Swapping residues in an antibody against an anti-sigma factor antagonist

The target was an anti-sigma factor antagonist from Nonomuraea, possibly a single domain of it: MAMLETVPAGRAGPSAPTIVHLSGEIDILTSKALRIQLLDALRSCTNTLIIDLSQVSFCDASGLTILIGIQNRARAMGIVLALTEPRPYMSRLLHITGLNRSFAMAT

The starting antibody Fv, numbered sequentially along each of its heavy and light chains: VH: QVQLVQSGAEVKKPGSSVKVSCKASGGNFEDFIIGWVRQAPGQGLEWVGSVIVFPDMLNYARKFQGRVTITADKSSNIAYMELTSLRFEDTAVYYCARHGALQDSSYYGSGSLSMDVWGQGTTVTVSS VL: QSALTQPPSASGSPGQSVTISCTGTYNNIGGGNSVSWYQQHAGKVPKLMIFEVSKRPSGVPDRFSGSKSGNTASLTVSGLQAEDEADYYCSSYKNVLKPVVFGGGTKLTVL

Predicted complex (target, then binder):
Amino acid sequence: MAMLETVPAGRAGPSAPTIVHLSGEIDILTSKALRIQLLDALRSCTNTLIIDLSQVSFCDASGLTILIGIQNRARAMGIVLALTEPRPYMSRLLHITGLNRSFAMAT
Amino acid sequence: QVQLVQSGAEVKKPGSSVKVSCKASGGNFEDFIIGWVRQAPGQGLEWVGSVIVFPDMLNYARKFQGRVTITADKSSNIAYMELTSLRFEDTAVYYCARHGALQDSSYYGSGSLSMDVWGQGTTVTVSS
Amino acid sequence: QSALTQPPSASGSPGQSVTISCTGTYNNIGGGNSVSWYQQHAGKVPKLMIFEVSKRPSGVPDRFSGSKSGNTASLTVSGLQAEDEADYYCSSYKNVLKPVVFGGGTKLTVL
Repeated sequence: MAMLETVPAGRAGPSAPTIVHLSGEIDILTSKALRIQLLDALRSCTNTLIIDLSQVSFCDASGLTILIGIQNRARAMGIVLALTEPRPYMSRLLHITGLNRSFAMAT
Repeated sequence: QVQLVQSGAEVKKPGSSVKVSCKASGGNFEDFIIGWVRQAPGQGLEWVGSVIVFPDMLNYARKFQGRVTITADKSSNIAYMELTSLRFEDTAVYYCARHGALQDSSYYGSGSLSMDVWGQGTTVTVSS
Repeated sequence: QSALTQPPSASGSPGQSVTISCTGTYNNIGGGNSVSWYQQHAGKVPKLMIFEVSKRPSGVPDRFSGSKSGNTASLTVSGLQAEDEADYYCSSYKNVLKPVVFGGGTKLTVL
């Protein structure tokens, strides 16, 4: 089950990025709840939303749909969406699909 | 050089099934996205579906949902497309194609699905 | 019925330019969609001529060019040659999880 934990940008300062930590499996069972949580994170975000993938073990088509949808929403809001620390599974998936060029990657 | 070689022509009766194979050589098959496109006689190109070989993600055209099954066998480097409950209007040339991996930039585009390598086509004739 | 509309035919004389249109909607052309063009000679397999709206694969002559404005993509063939006589298909895609859409095709005749 994927879980989302955030560091509120407003409490850390107005220019600090909002960081969300995803974990577990991002699939059809978890994706609806995850989408809602990521949209909420965007609404509280000032400049940058960073999605930490370091604890994500699996992602299917529904998970990719969510990430693409959130990026489109962030772009419309003038917010930079970045991904960080994808594990080998996610790195390979992003590379094969060409999405590694579609997302900003934070170091 | 990536090449795609398809199975031979098929003649089928209405209501039966056909399974077309697409063998890949060159490159790393697990990194491929294999799409299936058909062309009825005198008609245009029509996308049937695709498989992202790793991790076996499928995408089917709505028109074929429920009648088509696309698979990839990583041990043999063969993708398959099976179409069931065949009708006369399923008579077409069926192509497999690799997409998303152009040398210049397509792999790094907006998730590009441009089909840069095509199989030779497999003619499927549905005839009573 | 194709979601992308192309003229059924186009023609030109050798050395002239011909433009083939591909009209869709915001969702399949006008937005951030990438557009590709395929050439198919009679009895042959399709060949990718243009990808990502305006880019040419290696080996495709620069007299083939692509563009997009609003909900319409265009393929222009300049310096028309006899070998350009073929069917031309546009295709649009948004990402790996969305359907690939083809236009109905345009038969280009070199007079």

All complexes were modeled, so the structures and binding outcomes are predictions, not measurements.

The first variant swapped heavy isoleucine 33 to threonine and heavy tyrosine 108 to proline, and was a poorer predicted binder than its parent, the starting design. Ile33 had grazed target Ile96 and Thr97, and Tyr108 had brushed target His95 and Arg101. The variant could not be placed reliably, so its contacts were unknown. Threonine offers less nonpolar surface and proline restricts a loop's backbone, and either may have mattered.

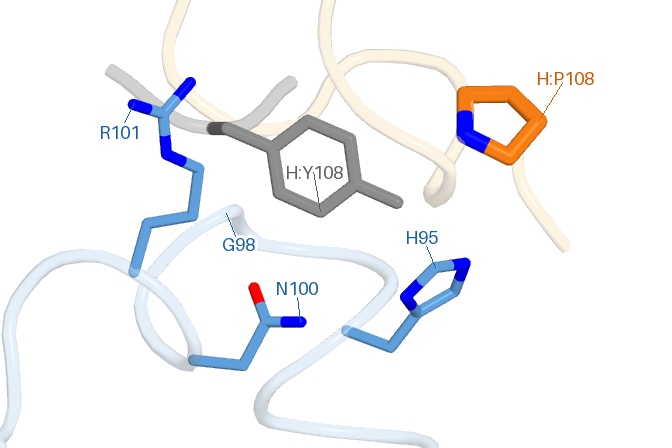
Heavy tyrosine 108 to proline, laid onto the parent's pose near target His95 and Arg101, with the old side chain gray, the new one orange and target residues blue. The close-ups each come from a single predicted structure, whose polar contacts are dashed; only those that persist from model to model count as bonds in the text.

Swapping heavy proline 55 to asparagine, methionine 57 to isoleucine and serine 110 to histidine was predicted to strengthen binding greatly. In CDR-H2, Pro55 had rested against target Tyr89 and Leu93, whereas Asn55 hydrogen-bonded to Tyr89 and the backbone of target Cys59. Ile57 kept methionine's contact with target Asp60 and Ala61 but no longer reached Leu64 or Leu93, and heavy Phe54 now met Leu93. In CDR-H3, Ser110 had made no lasting contact, while His110 lay against target Ile96 and hydrogen-bonded to its backbone. The new hydrogen bonds plausibly helped, though no swap could be credited alone. This variant became the parent.

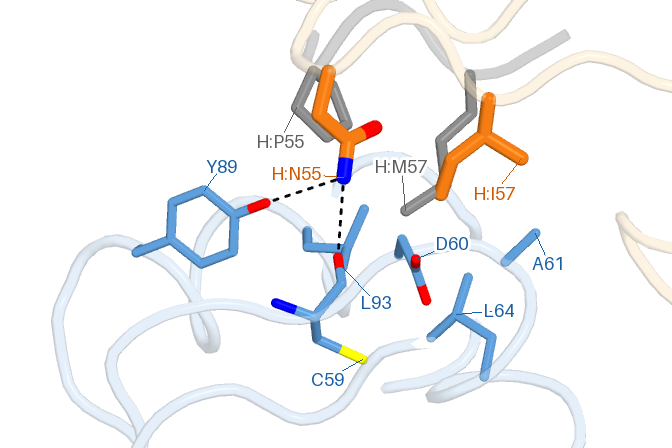
Heavy proline 55 to asparagine and methionine 57 to isoleucine, with target Cys59, Asp60, Ala61, Leu64, Tyr89 and Leu93.

The next variant changed heavy asparagine 28 to glutamine, aspartate 31 to tyrosine and phenylalanine 54 to leucine, and was a much poorer predicted binder. Asp31 in CDR-H1 had formed a salt bridge with target Arg92. Tyr31 hydrogen-bonded to that arginine but offered no opposing charge, and heavy Glu30 lost its salt bridge too. Leu54 retained target Tyr89, Leu93 and Ile96 but lacked the aromatic ring's contact with Arg92, while Gln28 lost a faint touch there. A new contact between heavy Tyr108 and target His95 did not compensate, suggesting that Arg92 needed its acidic and aromatic partners.

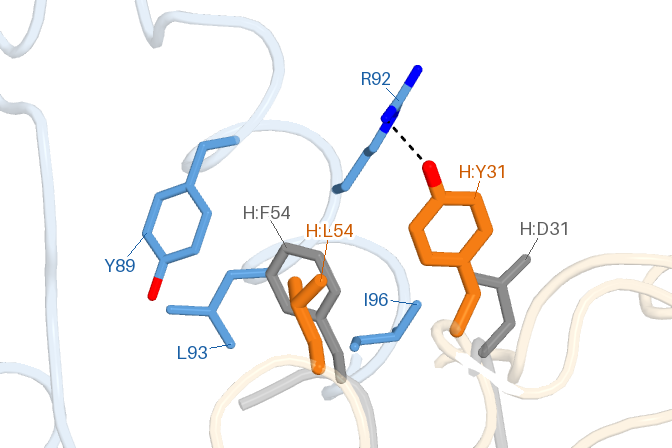
Heavy aspartate 31 to tyrosine and phenylalanine 54 to leucine, with target Tyr89, Arg92, Leu93 and Ile96.

Changing heavy glutamine 103 to aspartate and serine 106 to alanine left predicted binding about the same. Neither CDR-H3 position held on to the target before or after, and the parent was kept.

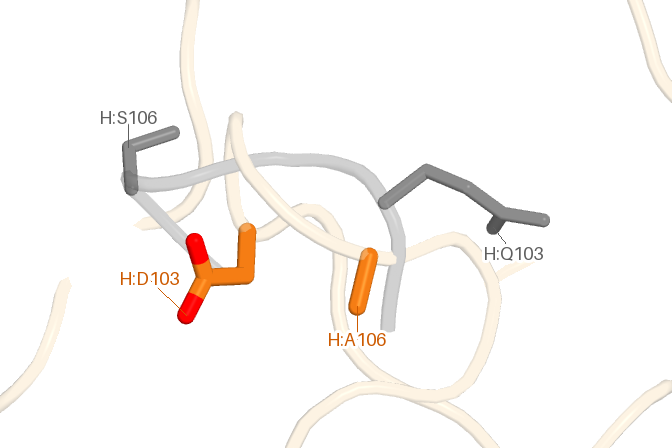
Heavy glutamine 103 to aspartate and serine 106 to alanine, with the parent laid onto the new pose and no target residue close enough to draw.

Heavy glutamate 30 to aspartate, paired with heavy isoleucine 57 to tryptophan, was predicted to weaken binding sharply. Asp30 kept the charge but was one carbon shorter, and the salt bridge to target Arg92 dwindled to a glancing contact. Trp57 reached target Leu64 and Leu93 as well as Asp60 and Ala61. However, heavy Asn55 lost its bond to target Cys59, and light Asn95 came away from target Ile68. The bulky ring may have displaced its neighbors, so a side chain that touched more was not necessarily a better fit.

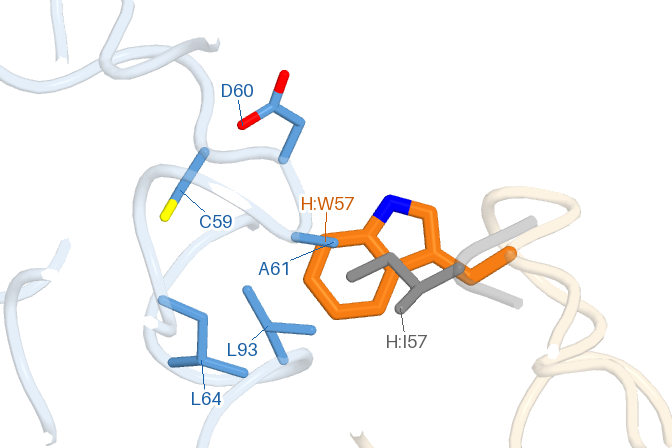
Heavy isoleucine 57 to tryptophan, with target Cys59, Asp60, Ala61, Leu64 and Leu93.

Swapping heavy asparagine 55 to proline, leucine 102 to glutamine and histidine 110 to aspartate gave a far poorer predicted binder. No dependable pose emerged. Leu102 had made no stable contact, but the other swaps removed the side chains that had bonded to target Cys59, Tyr89 and Ile96. Proline cannot donate a hydrogen bond, although the starting design had accommodated it here, so it may not explain the whole loss.

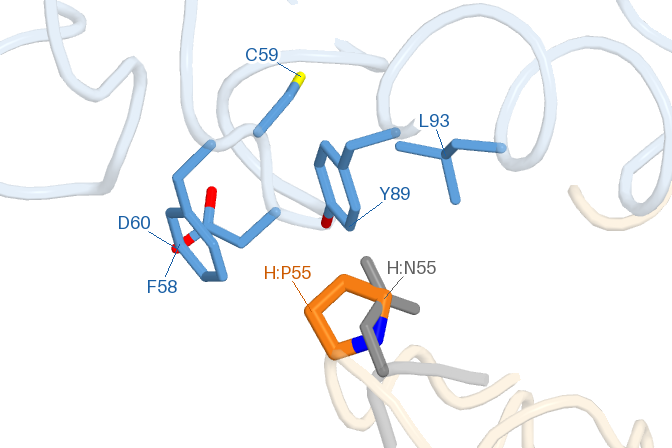
Heavy asparagine 55 to proline, with target Phe58, Cys59, Asp60, Tyr89 and Leu93.

With heavy isoleucine 52 changed to proline and light asparagine 95 to phenylalanine, binding was predicted to weaken substantially. Ile52 had skimmed target Ile96 and Thr97, and Asn95 in CDR-L3 had sat against target Ile68. The variant's position was too uncertain to read contacts from. Proline might have distorted CDR-H2, or phenylalanine might have been too large for its space.

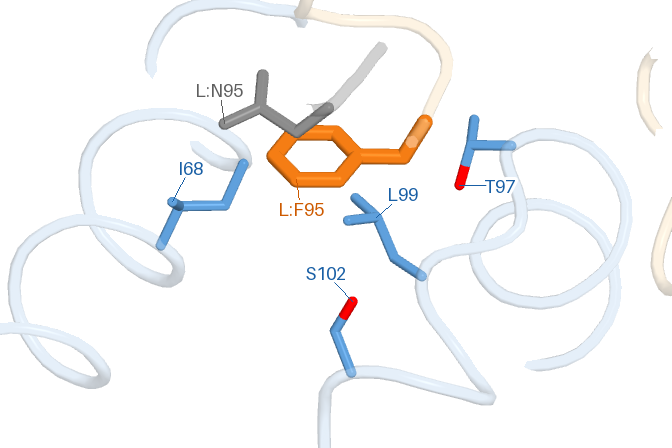
Light asparagine 95 to phenylalanine, with target Ile68, Thr97, Leu99 and Ser102.

A variant carrying heavy phenylalanine 32 to leucine, heavy serine 106 to alanine and light lysine 94 to glutamate was a comparable predicted binder. None of these positions engaged the target in either form, which may be why even a charge reversal passed unnoticed. Heavy Leu102 gained contact with target Ile96 without evident benefit, and the parent stayed.

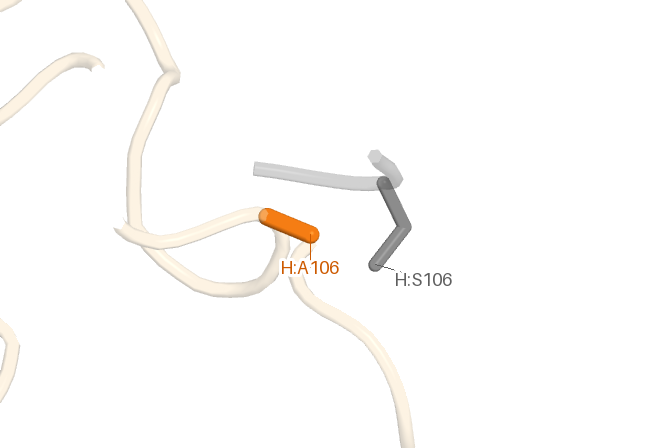
Heavy serine 106 to alanine, with the parent laid onto the new pose and no target residue within drawing range.

Together, heavy asparagine 55 to glycine, light glutamate 52 to aspartate and light asparagine 95 to glycine were predicted to weaken binding. Without a side chain, Gly55 lost the hydrogen bonds to target Cys59 and Tyr89, and Gly95 let go of target Ile68. Glu52 in CDR-L2 had formed a salt bridge with target Arg101, which Asp52 apparently could not reach. Heavy Ile57 picked up target Leu93, but each shortened residue had given up an interaction.

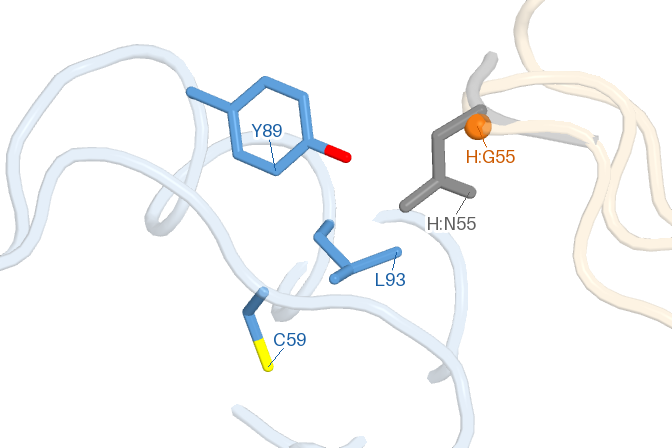
Heavy asparagine 55 to glycine, with target Cys59, Tyr89 and Leu93.

Swapping heavy glutamine 103 to aspartate and light tyrosine 93 to glutamine produced a better predicted binder, which became the new parent. Neither position touched the target consistently before or after, so the contacts did not explain the gain. Asp103 had made no difference alongside heavy Ala106, hinting at light Gln93 or the combination, but Gln93 was never tested alone.

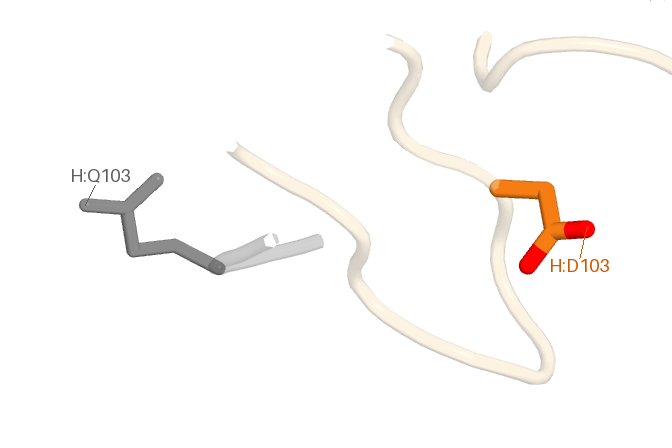
Heavy glutamine 103 to aspartate, with the parent laid onto the new pose and no target residue near enough to show.

Heavy histidine 99 to glutamine with heavy glycine 100 to serine made a poorer predicted binder. These CDR-H3 positions had no lasting target contact in parent or variant, leaving the cause unclear. Glycine permits backbone angles that other residues resist, so a change in loop shape was one possibility.

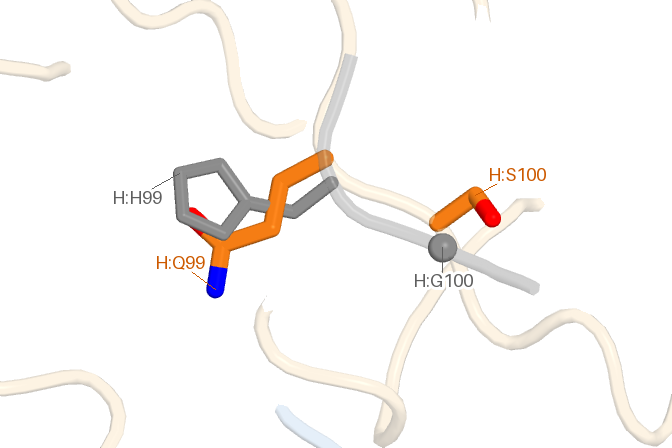
Heavy histidine 99 to glutamine and glycine 100 to serine, with no target residue close enough to draw.

Changing heavy aspartate 31 to serine, heavy phenylalanine 54 to isoleucine and light asparagine 95 to glutamine was predicted to weaken binding severely. The variant had no trustworthy pose. It lacked the charge that had paired with target Arg92 and the ring that had spanned target Tyr89, Arg92, Leu93 and Ile96, and it lengthened the side chain beside target Ile68. This echoed the earlier loss when heavy Asp31 and Phe54 were replaced together, again without separating their roles.

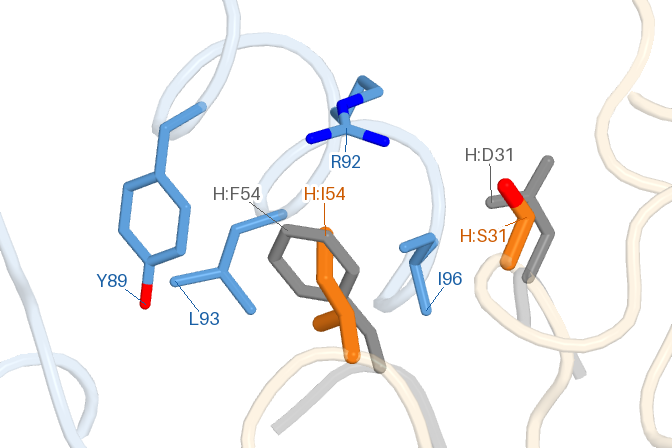
Heavy aspartate 31 to serine and phenylalanine 54 to isoleucine, with target Tyr89, Arg92, Leu93 and Ile96.

Combining heavy histidine 99 to glutamine, heavy serine 106 to alanine and light lysine 94 to glutamate left predicted binding essentially unchanged, and the parent was retained. Old and new residues alike lacked stable target contacts. Because Gln99 was tolerated here, heavy Ser100 became the likelier cause of the earlier decline.

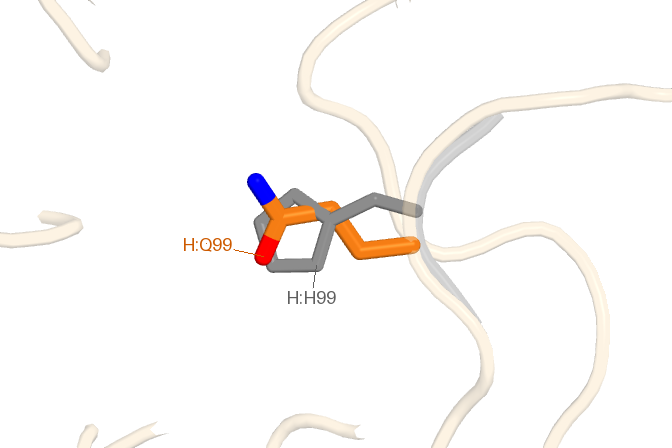
Heavy histidine 99 to glutamine, with no target residue near enough to show.

Heavy phenylalanine 32 to leucine, heavy serine 106 to alanine and light lysine 94 to glutamate, now applied to the newer parent, gave a similar predicted binder. Once more these positions did not engage the target, and the swaps were not kept.

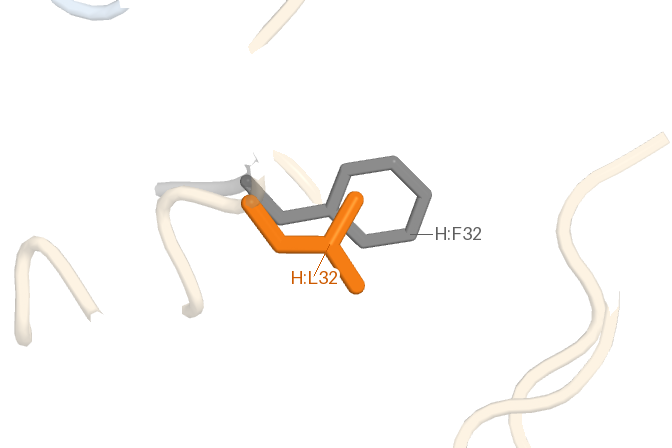
Heavy phenylalanine 32 to leucine, with no target residue within drawing range.

The best design therefore carried heavy Asn55, Ile57, Asp103 and His110 with light Gln93. It was a far better predicted binder than the start, although its interface was modeled with only moderate confidence.

Its sequence was: VH: QVQLVQSGAEVKKPGSSVKVSCKASGGNFEDFIIGWVRQAPGQGLEWVGSVIVFNDILNYARKFQGRVTITADKSSNIAYMELTSLRFEDTAVYYCARHGALDDSSYYGHGSLSMDVWGQGTTVTVSS VL: QSALTQPPSASGSPGQSVTISCTGTYNNIGGGNSVSWYQQHAGKVPKLMIFEVSKRPSGVPDRFSGSKSGNTASLTVSGLQAEDEADYYCSSQKNVLKPVVFGGGTKLTVL

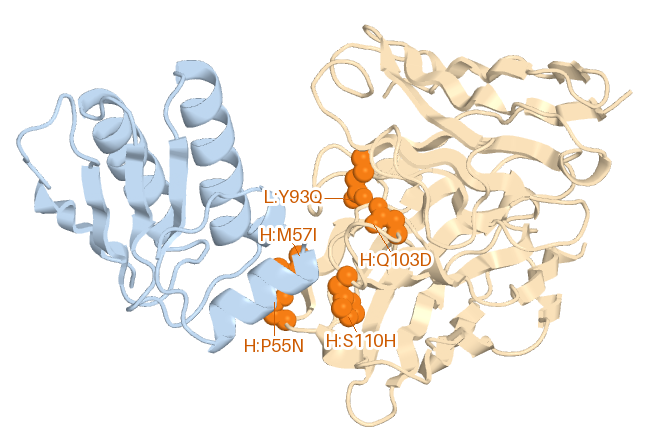
The whole final complex, with the target pale blue, the binder pale orange and side chains that differ from the start as orange spheres.

For this target, the predictions favored acidic side chains facing its arginines: heavy Glu30 and Asp31 at Arg92, and light Glu52 at Arg101, where light Lys55 still left a like charge nearby. They favored an aromatic ring at heavy position 54, across target Tyr89, Arg92, Leu93 and Ile96, with heavy Ile33 also against Ile96. Heavy position 55 suited asparagine, bonding to target Cys59 and Tyr89, and position 57 suited a compact nonpolar residue against target Asp60 and Ala61. Light Asn95, Val96 and Leu97 covered target Ile68, Thr97, and Leu64 with Thr65, respectively. Heavy His110 arrived with the largest predicted gain, but its contact with target Ile96 was not evident in the final complex.

The predictions disfavored variants that shortened the salt-bridging glutamates, replaced heavy Asp31 and Phe54, put tryptophan at heavy position 57, altered light Asn95 or heavy Gly100, or introduced prolines into the binding loops. Because swaps always came in groups, these preferences were better supported for the combinations than for any single residue.